Editing a nanobody against a galectin-3-like protein

The target, galectin-3-like isoform X1 from Rhinatrema bivittatum: MADVQRSEYRKPLNLFMDHRIKITVVGELLVNSNRFSINLVKDDKNTALHFNPRIRDSRTIVCNTKIDGVWGQEEKQEDNVPFTSGQKFKIDIECEEDYFKVYVDGKHVVTYKARYKPMSDINFLTVTGDFTVTQASISRKY

The starting nanobody: EVQLVESGGGLVQAGGSLRLSCVASGIGANLDFMAWYRQPPGNERDWVATIFDDRTNYADSVKGRFTVSRDNAKNTLYLQMNSLEPEDTATYYCWDFNKDIWGQGTLVTVSS

A model of the two together, with the target as the first chain:
């Protein structure tokens, strides 16, 4: 592979993470988008949540975890993929003690059991692929 | 618009102490998710400390010497710096994570 530059949004979480917070990502899918991912990352070898909507190829949402450089088994969801090229949307990731709940424009999309612990080790939010981030924030859940 | 203004920097001898303040003002100002960073002369900004709720975290280089705190009634974030070393010389900035805004900074010079 030649040196391919992909769109990447990266925001340090400055160790704000725990099981009581919600991460909100607001942005827009590019026209003719194929896929993007929102990632909660400790470091290059460890990704606690890889949330990867695939839009044109398969219309699936793929979630996975990378531990010590090794991806686990993909969890796929095919019937609830609420993403359309060129549209804006709001993605909320609610962190629970044992899982992540992902909502798109207020509607639940996936619940993913946390494989990487502790969540307090998560250091970065990244967004890659055909998605332009306009705002990323955190708040307390109820 | 939200503004962050740091103060309390100055010249201090090694082993001394300073307390920095960061006042948040404007509509929507709050101290929910705040951090201190510092920029040594000629270097990149380095993370120093983070505070939210009842939690704090510190860079290893300052742990045990620096304390972050806040007074929500005054909308003010503090950094208490003890046992200062020449390597702590830097411009110190406060940062609001959610709004992604920085203060103008306050210079701390630690002389040997």
């Amino acid at each position: 592979m030649a040196d391919v530059q992909r769109s990447e949004y990266r925001k340090p979480l400055n160790l704000f993470m725990d099981h009581r917070i919600k991460i909100t990502v607001v942005g827009e899918l590019l026209v003719n988008s194929n896929r993007f991912s929102i990632n909660l990352v400790k470091d290059d070898k460890n990704t606690a949540l890889h949330f990867n909507p695939r839009i044109r190829d398969s219309r699936t949402i793929v979630c996975n975890t990378k531990i010590d450089g090794v991806w686990g088994q993909e969890e796929k969801q095919e019937d609830n993929v609420p993403f359309t090229s060129g549209q804006k949307f709001k993605i909320d990731i609610e962190c629970e003690e044992d899982y992540f709940k992902v909502y798109v424009d207020g509607k639940h999309v996936v619940t993913y059991k946390a494989r990487y612990k502790p969540m307090s080790d998560i250091n970065f939010l990244t967004v890659t692929g055909d998605f332009t981030v306009t705002q990323a924030s955190i708040s307390r859940k109820y | 618009e939200v503004q962050l203004v740091e103060s309390g920097g100055g010249l201090v001898q090694a082993g001394g102490s300073l307390r920095l303040s960061c006042v948040a003002s404007g509509i929507g100002a709050n101290l929910d998710f705040m951090a201190w960073y510092r920029q040594p002369p000629g270097n990149e900004r380095d993370w120093v400390a983070t505070i939210f709720d009842d939690r704090t975290n510190y860079a290893d280089s300052v742990k045990g010497r620096f304390t972050v705190s806040r007074d929500n009634a005054k909308n003010t974030l503090y950094l208490q710096m003890n046992s200062l070393e020449p390597e702590d010389t830097a411009t110190y900035y406060c940062w609001d994570f959610n709004k992604d805004i920085w203060g103008q900074g306050t210079l701390v010079t630690v002389s040997s």

The site on the target comprises strand residues Lys11, Pro12, Ile21 and Ala136 through Arg140, with loop residues Leu13, Leu15, Phe16, Asp18 and His19. Numbering runs sequentially along each chain, not by an antibody scheme. All structures and binding changes here are computed, and none is confirmed by measurement. Each step edits the running best, initially the starting nanobody.

Step 1. Problem: Determine whether a variant with methionine in place of Phe33 and glycine in place of Ala35 retains, exceeds or falls short of the running best's predicted binding. Solution: It falls short. In CDR1, Phe33 rests against the target's Phe16, Ile138 and Ser139, while Ala35 makes no lasting contact. The variant cannot be placed reliably. Looser packing or a floppier backbone could be responsible, but the edits cannot be separated.

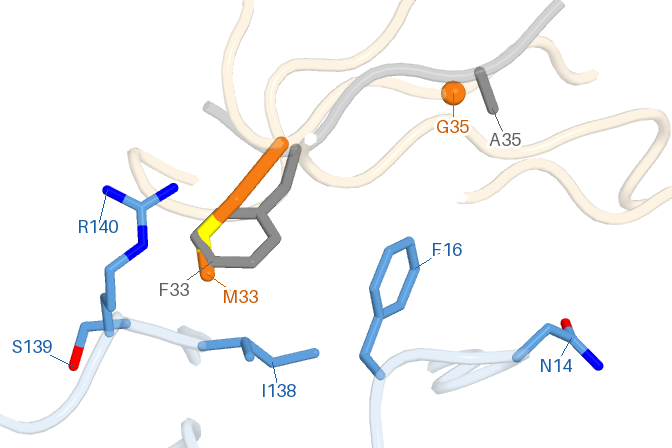
Methionine at 33 and glycine at 35 near target Phe16, Ile138 and Ser139, with old side chains gray, new ones orange and target residues blue. Dashes in these pictures mark polar contacts in a single prediction; the text goes by what most predictions agree on, which may be fewer bonds.

Step 2. Problem: What happens to predicted binding when the binder carries leucine in place of Phe97? Solution: It deteriorates. This CDR3 ring lies against the target's Lys11, Leu13, Phe16, Ser137 and Ile138, and its backbone hydrogen-bonds to Lys11. Leucine yields no trustworthy complex, perhaps because it lacks the ring's broad face.

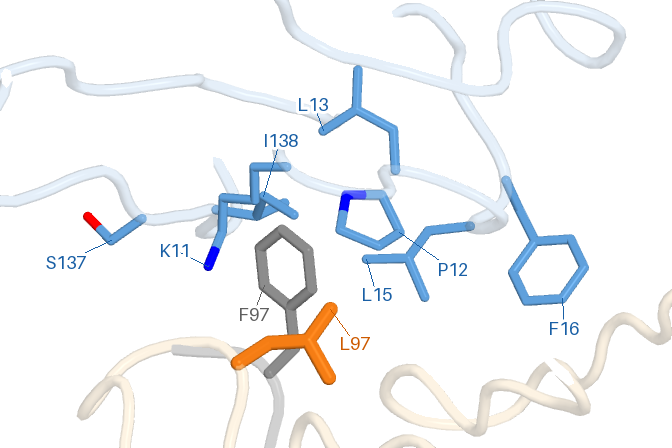
Leucine at 97 near target Lys11, Phe16 and Ile138.

Step 3. Problem: Is predicted binding worse or better with leucine in place of Asn98? Solution: Worse. Asn98, in CDR3, touches the target's Ser137 and Ile138 and hydrogen-bonds to the Ile138 backbone. The variant's position is uncertain, but a nonpolar side chain would presumably leave that backbone unpartnered.

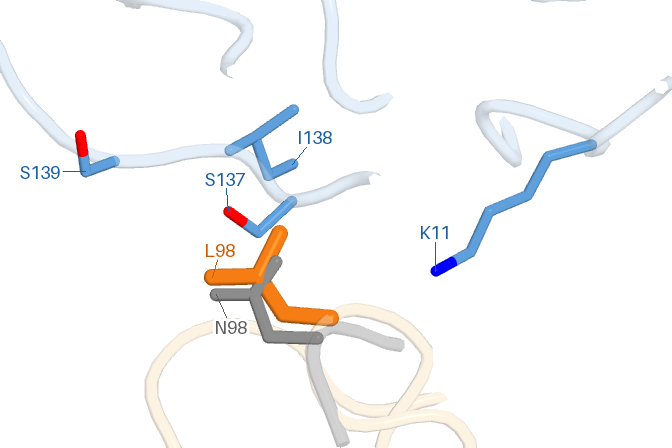
Leucine at 98, laid onto the earlier design's pose, near target Ser137 and Ile138.

Step 4. Problem: Is a variant with serine in place of Arg55 and asparagine in place of Asp100 expected to bind more tightly or more loosely? Solution: More loosely. Arg55, in CDR2, forms a salt bridge with the target's Asp18, though it also sits near the like-charged Arg20. Asp100, in CDR3, only grazes the target's Lys11. No dependable arrangement emerges, and neither edit can be blamed alone.

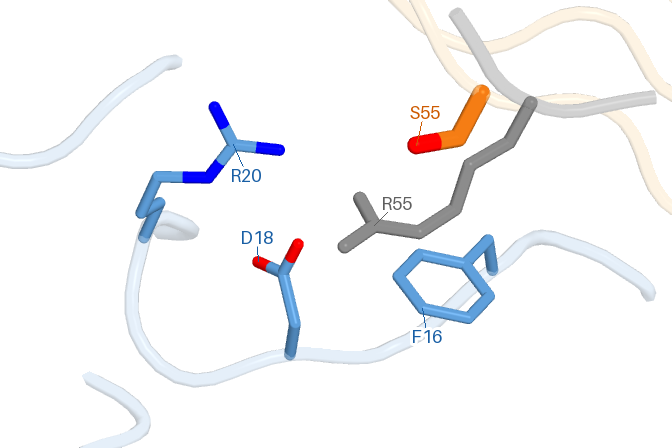
Serine at 55 near target Phe16, Asp18 and Arg20.

Step 5. Problem: Would valine in place of Phe97 give better or worse predicted binding than the running best? Solution: Worse. As with leucine, the model finds no convincing fit. Valine is smaller still and probably cannot span the target surface between Lys11, Phe16 and Ile138.

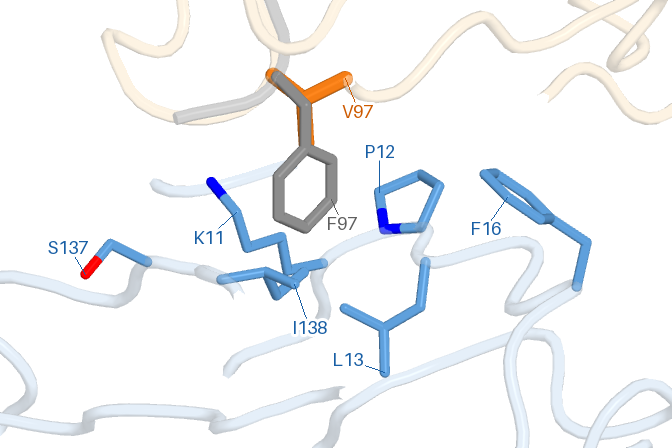
Valine at 97 near target Lys11, Phe16 and Ile138.

Step 6. Problem: Does glycine in place of Asp53 weaken or strengthen predicted binding? Solution: It weakens it. Asp53, in CDR2, leans on the target's Arg140 and pairs with its charge. The variant's placement is unresolved. Glycine offers Arg140 no side chain and may also loosen the loop.

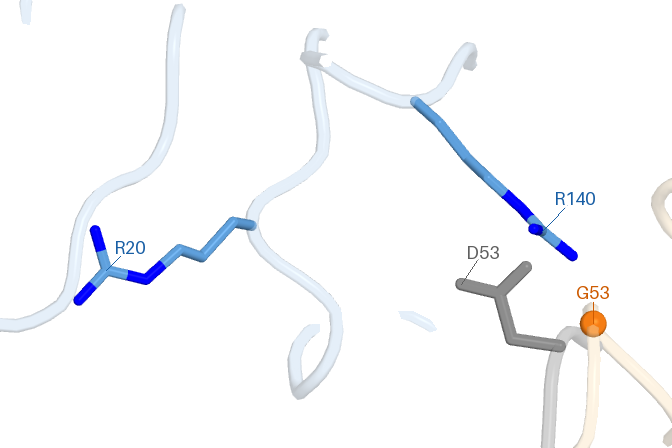
Glycine at 53 near target Arg20 and Arg140.

Step 7. Problem: Determine whether asparagine in place of Lys99 retains, exceeds or falls short of the running best's predicted binding. Solution: It roughly retains it. Neither side chain at this CDR3 position engages the target steadily, which likely explains the indifference. Elsewhere, the binder's Arg55 stops packing against the target's Asp18. The edit is not kept.

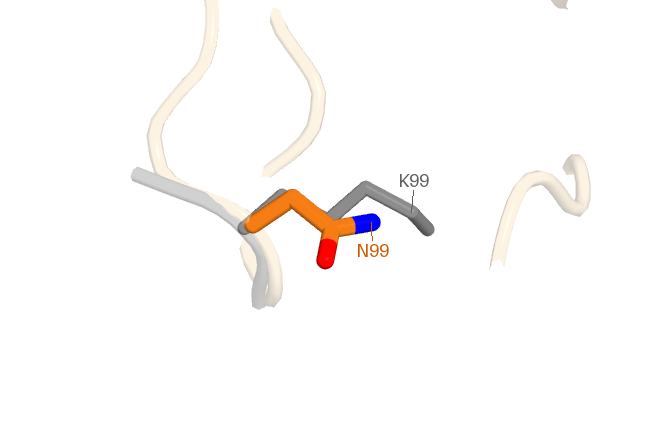
Asparagine at 99, with no target residue close enough to draw.

Step 8. Problem: What happens to predicted binding when the binder carries aspartate in place of Asn98? Solution: It deteriorates, and the complex becomes uncertain. Aspartate has asparagine's shape, but its charged side chain cannot donate a hydrogen bond. Together with the leucine result, this suggests that the target's Ile138 backbone needs a donor.

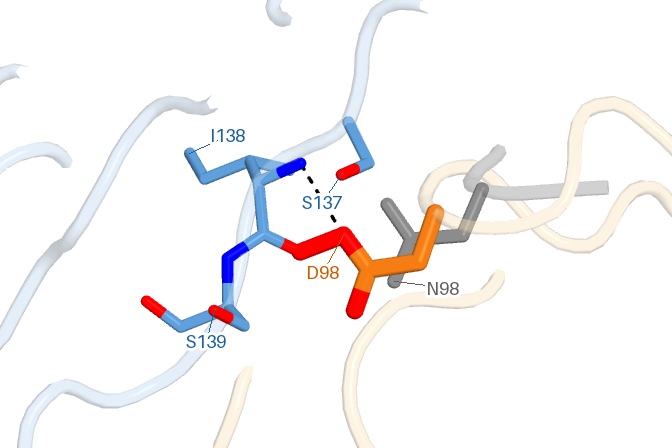
Aspartate at 98 near target Ser137, Ile138 and Ser139.

Step 9. Problem: Is predicted binding worse or better with isoleucine in place of Phe33 and tyrosine in place of Asp53? Solution: Better, and this becomes the running best. Ile33 keeps the target's Phe16 and Ile138 but lets go of Ser139. Tyr53 gives up the salt bridge yet still lies against the target's Arg140, as aromatic rings often do with arginine. Neither edit earns the credit alone, but a negative charge at 53 appears dispensable.

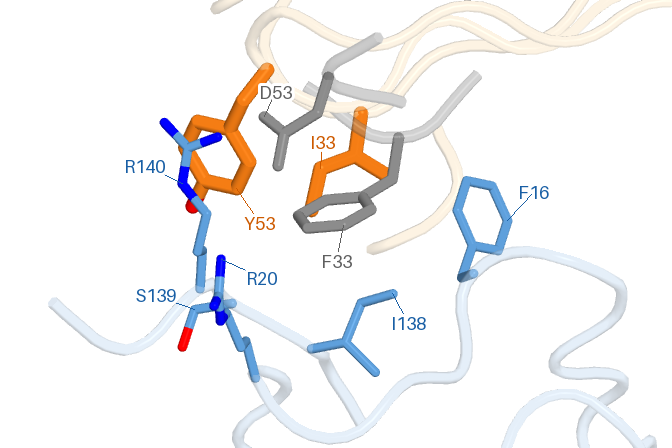
Isoleucine at 33 and tyrosine at 53 near target Phe16, Ile138 and Arg140.

Step 10. Problem: On this new running best, is aspartate in place of Asn98 expected to make binding tighter or looser? Solution: Looser again. Asn98 still touches the target's Ser137 and bonds to the Ile138 backbone, whereas the aspartate variant has no credible placement. The apparent need for a donor persists.

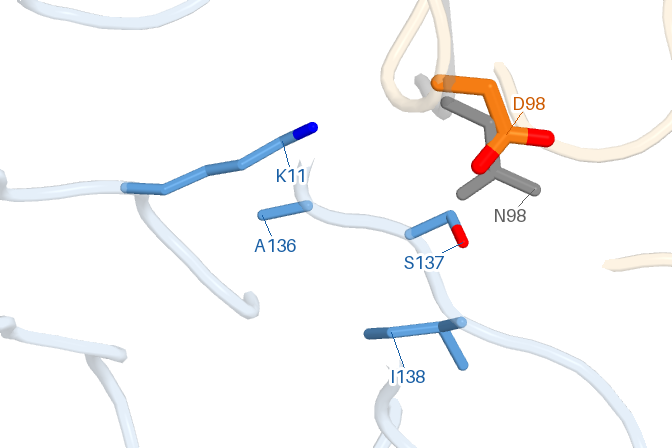
Aspartate at 98 near target Ala136, Ser137 and Ile138.

Step 11. Problem: Would tyrosine in place of Phe97 give better or worse predicted binding? Solution: Better, and the edit is kept. Tyr97 preserves the backbone bond to the target's Lys11 and the packing on Lys11, Phe16 and Ile138. It leaves Leu13 but adds a hydrogen bond to the Pro12 backbone. The gain plausibly comes from keeping the ring while adding a hydroxyl.

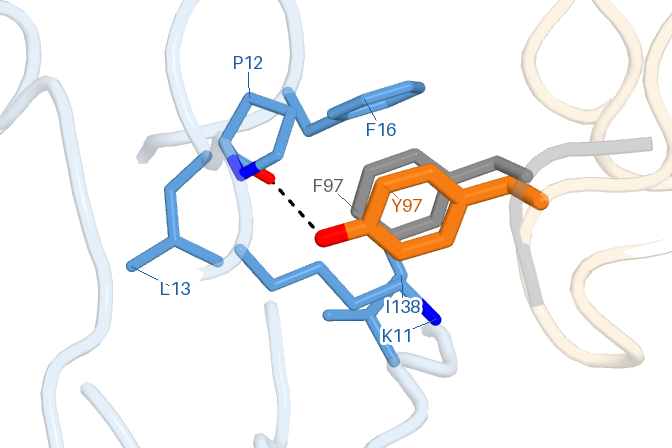
Tyrosine at 97 near target Lys11, Pro12, Phe16 and Ile138.

Step 12. Problem: Does proline in place of Thr50 weaken or strengthen predicted binding? Solution: It strengthens it, giving a new running best. In CDR2, Thr50 touches the target's Phe16, while Pro50 reaches Leu15 as well. The binder's framework Tyr37 also gains Leu15, and its Phe52 gains the target's His19. A compact nonpolar ring seems to seat this greasy loop more snugly.

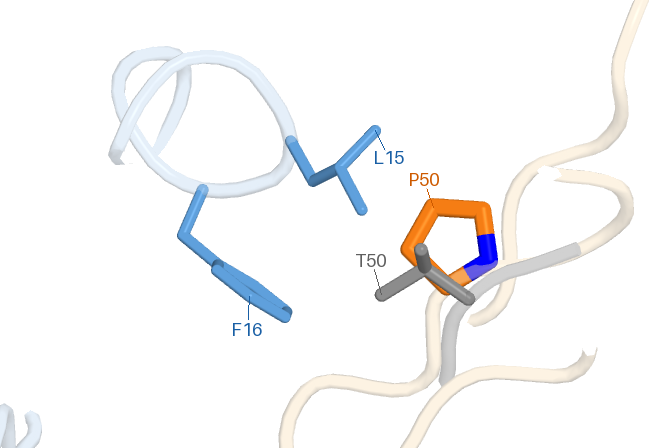
Proline at 50 near target Leu15 and Phe16.

Step 13. Problem: Determine whether histidine in place of Phe52 retains, exceeds or falls short of the running best's predicted binding. Solution: It falls far short. Phe52, in CDR2, nestles among the target's Phe16, His19, Ile21, Ile138 and Arg140. Histidine keeps only Phe16, so a smaller, more polar ring appears ill suited to this largely hydrophobic spot.

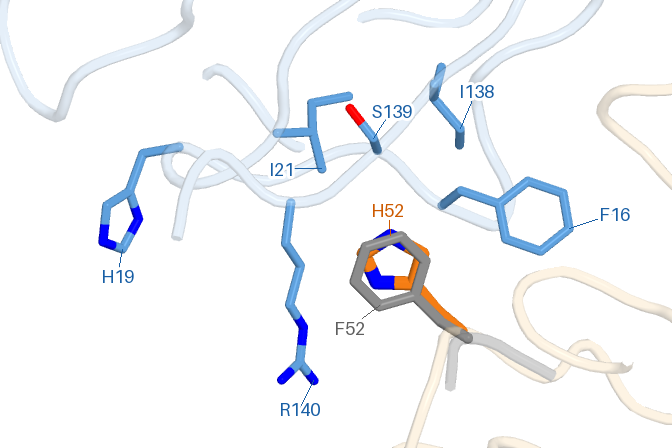
Histidine at 52 near target Phe16, His19, Ile21, Ile138 and Arg140.

Step 14. Problem: What happens to predicted binding with threonine in place of Ile33 and leucine in place of Tyr97? Solution: It deteriorates sharply. Thr33 loses the target's Phe16 and merely brushes Ile138. Leu97 holds Lys11 and Ile138 but loses Phe16 and Pro12, hydrogen bond to Pro12 included. The binder's Tyr37 parts from Leu15, and its Phe52 and Arg55 from His19, although Arg55 gains a salt bridge to Asp18. Uncovering Phe16 is a likely cost, but each edit's share is unknown.

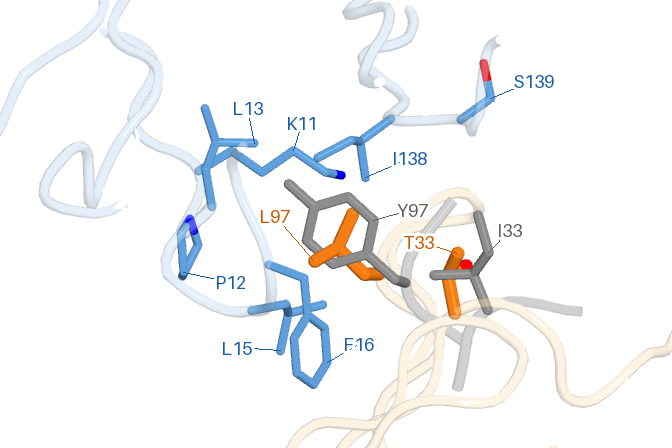
Threonine at 33 and leucine at 97 near target Lys11, Pro12, Phe16 and Ile138.

Step 15. Problem: Is predicted binding worse or better with glutamate in place of Asp32 and arginine in place of Asn57? Solution: Neither; it is about the same, and the edits are dropped. Position 32, in CDR1, has no stable contact either way. In CDR2, Asn57 scarcely reaches the target's Asp18, whereas Arg57 forms a salt bridge with it, packs against Leu15 and bonds to the Leu15 backbone. These added contacts leave the level result unexplained.

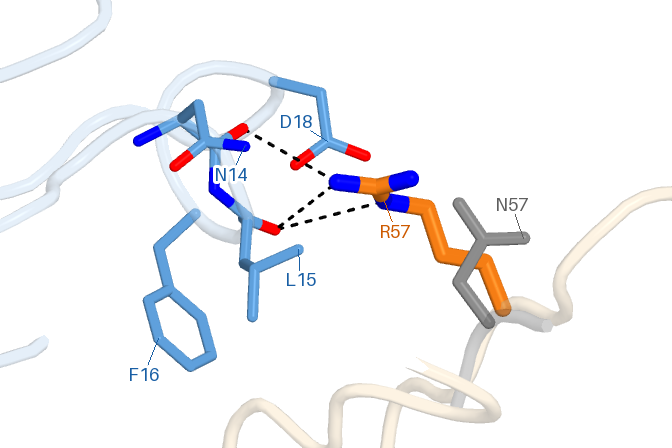
Arginine at 57 near target Leu15 and Asp18.

Step 16. Problem: Is a variant with asparagine in place of Phe52 expected to bind more tightly or more loosely? Solution: Much more loosely. Asn52 hydrogen-bonds to the target's Phe16 backbone but gives up all the ring's packing. The binder's Arg55 trades its packing on His19 for a salt bridge with Asp18. As with histidine, polarity seems a poor substitute for hydrophobic bulk.

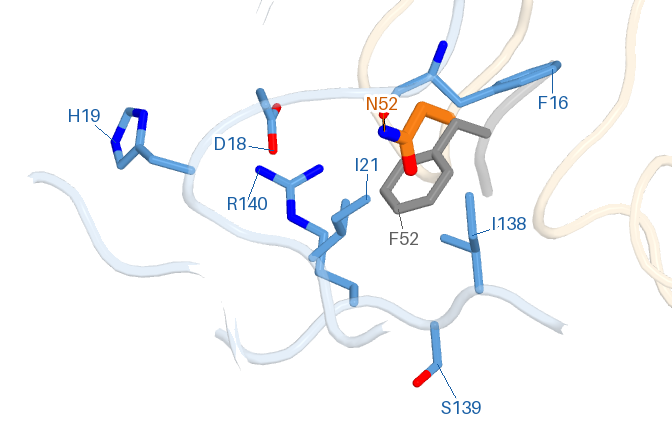
Asparagine at 52 near target Phe16, His19, Ile21 and Ile138.

The best design overall comes from step 12 and carries Ile33, Pro50, Tyr53 and Tyr97. It is predicted to bind far better than the start, with a confidently modelled interface.

Its sequence: EVQLVESGGGLVQAGGSLRLSCVASGIGANLDIMAWYRQPPGNERDWVAPIFYDRTNYADSVKGRFTVSRDNAKNTLYLQMNSLEPEDTATYYCWDYNKDIWGQGTLVTVSS

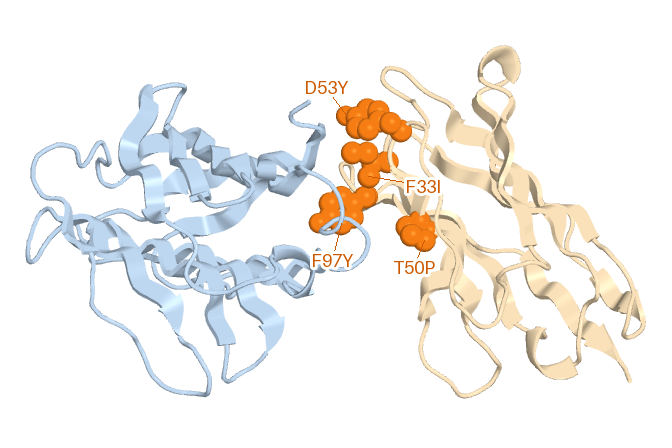
The final complex, with the target pale blue, the binder pale orange and side chains that differ from the start as orange spheres.

What does this target want? The predictions favor hydrophobic cover for its Phe16 and Ile138, from phenylalanine at binder position 52, an aromatic ring at 97 and a nonpolar residue such as isoleucine at 33. At 97 they prefer tyrosine, which also bonds to the target's Pro12 backbone. They favor proline at 50, joining the binder's Tyr37 and Trp47 against the target's Leu15, and asparagine at 98 to bond with the Ile138 backbone. At the edge, the binder's Tyr53 meets the target's Arg140, and its Arg55 hydrogen-bonds to His19.

The predictions disfavor smaller polar residues at 52, leucine or valine at 97, leucine or aspartate at 98, and glycine at 53. A new salt bridge to the target's Asp18 accompanies no predicted gain, and does not make up for lost hydrophobic packing.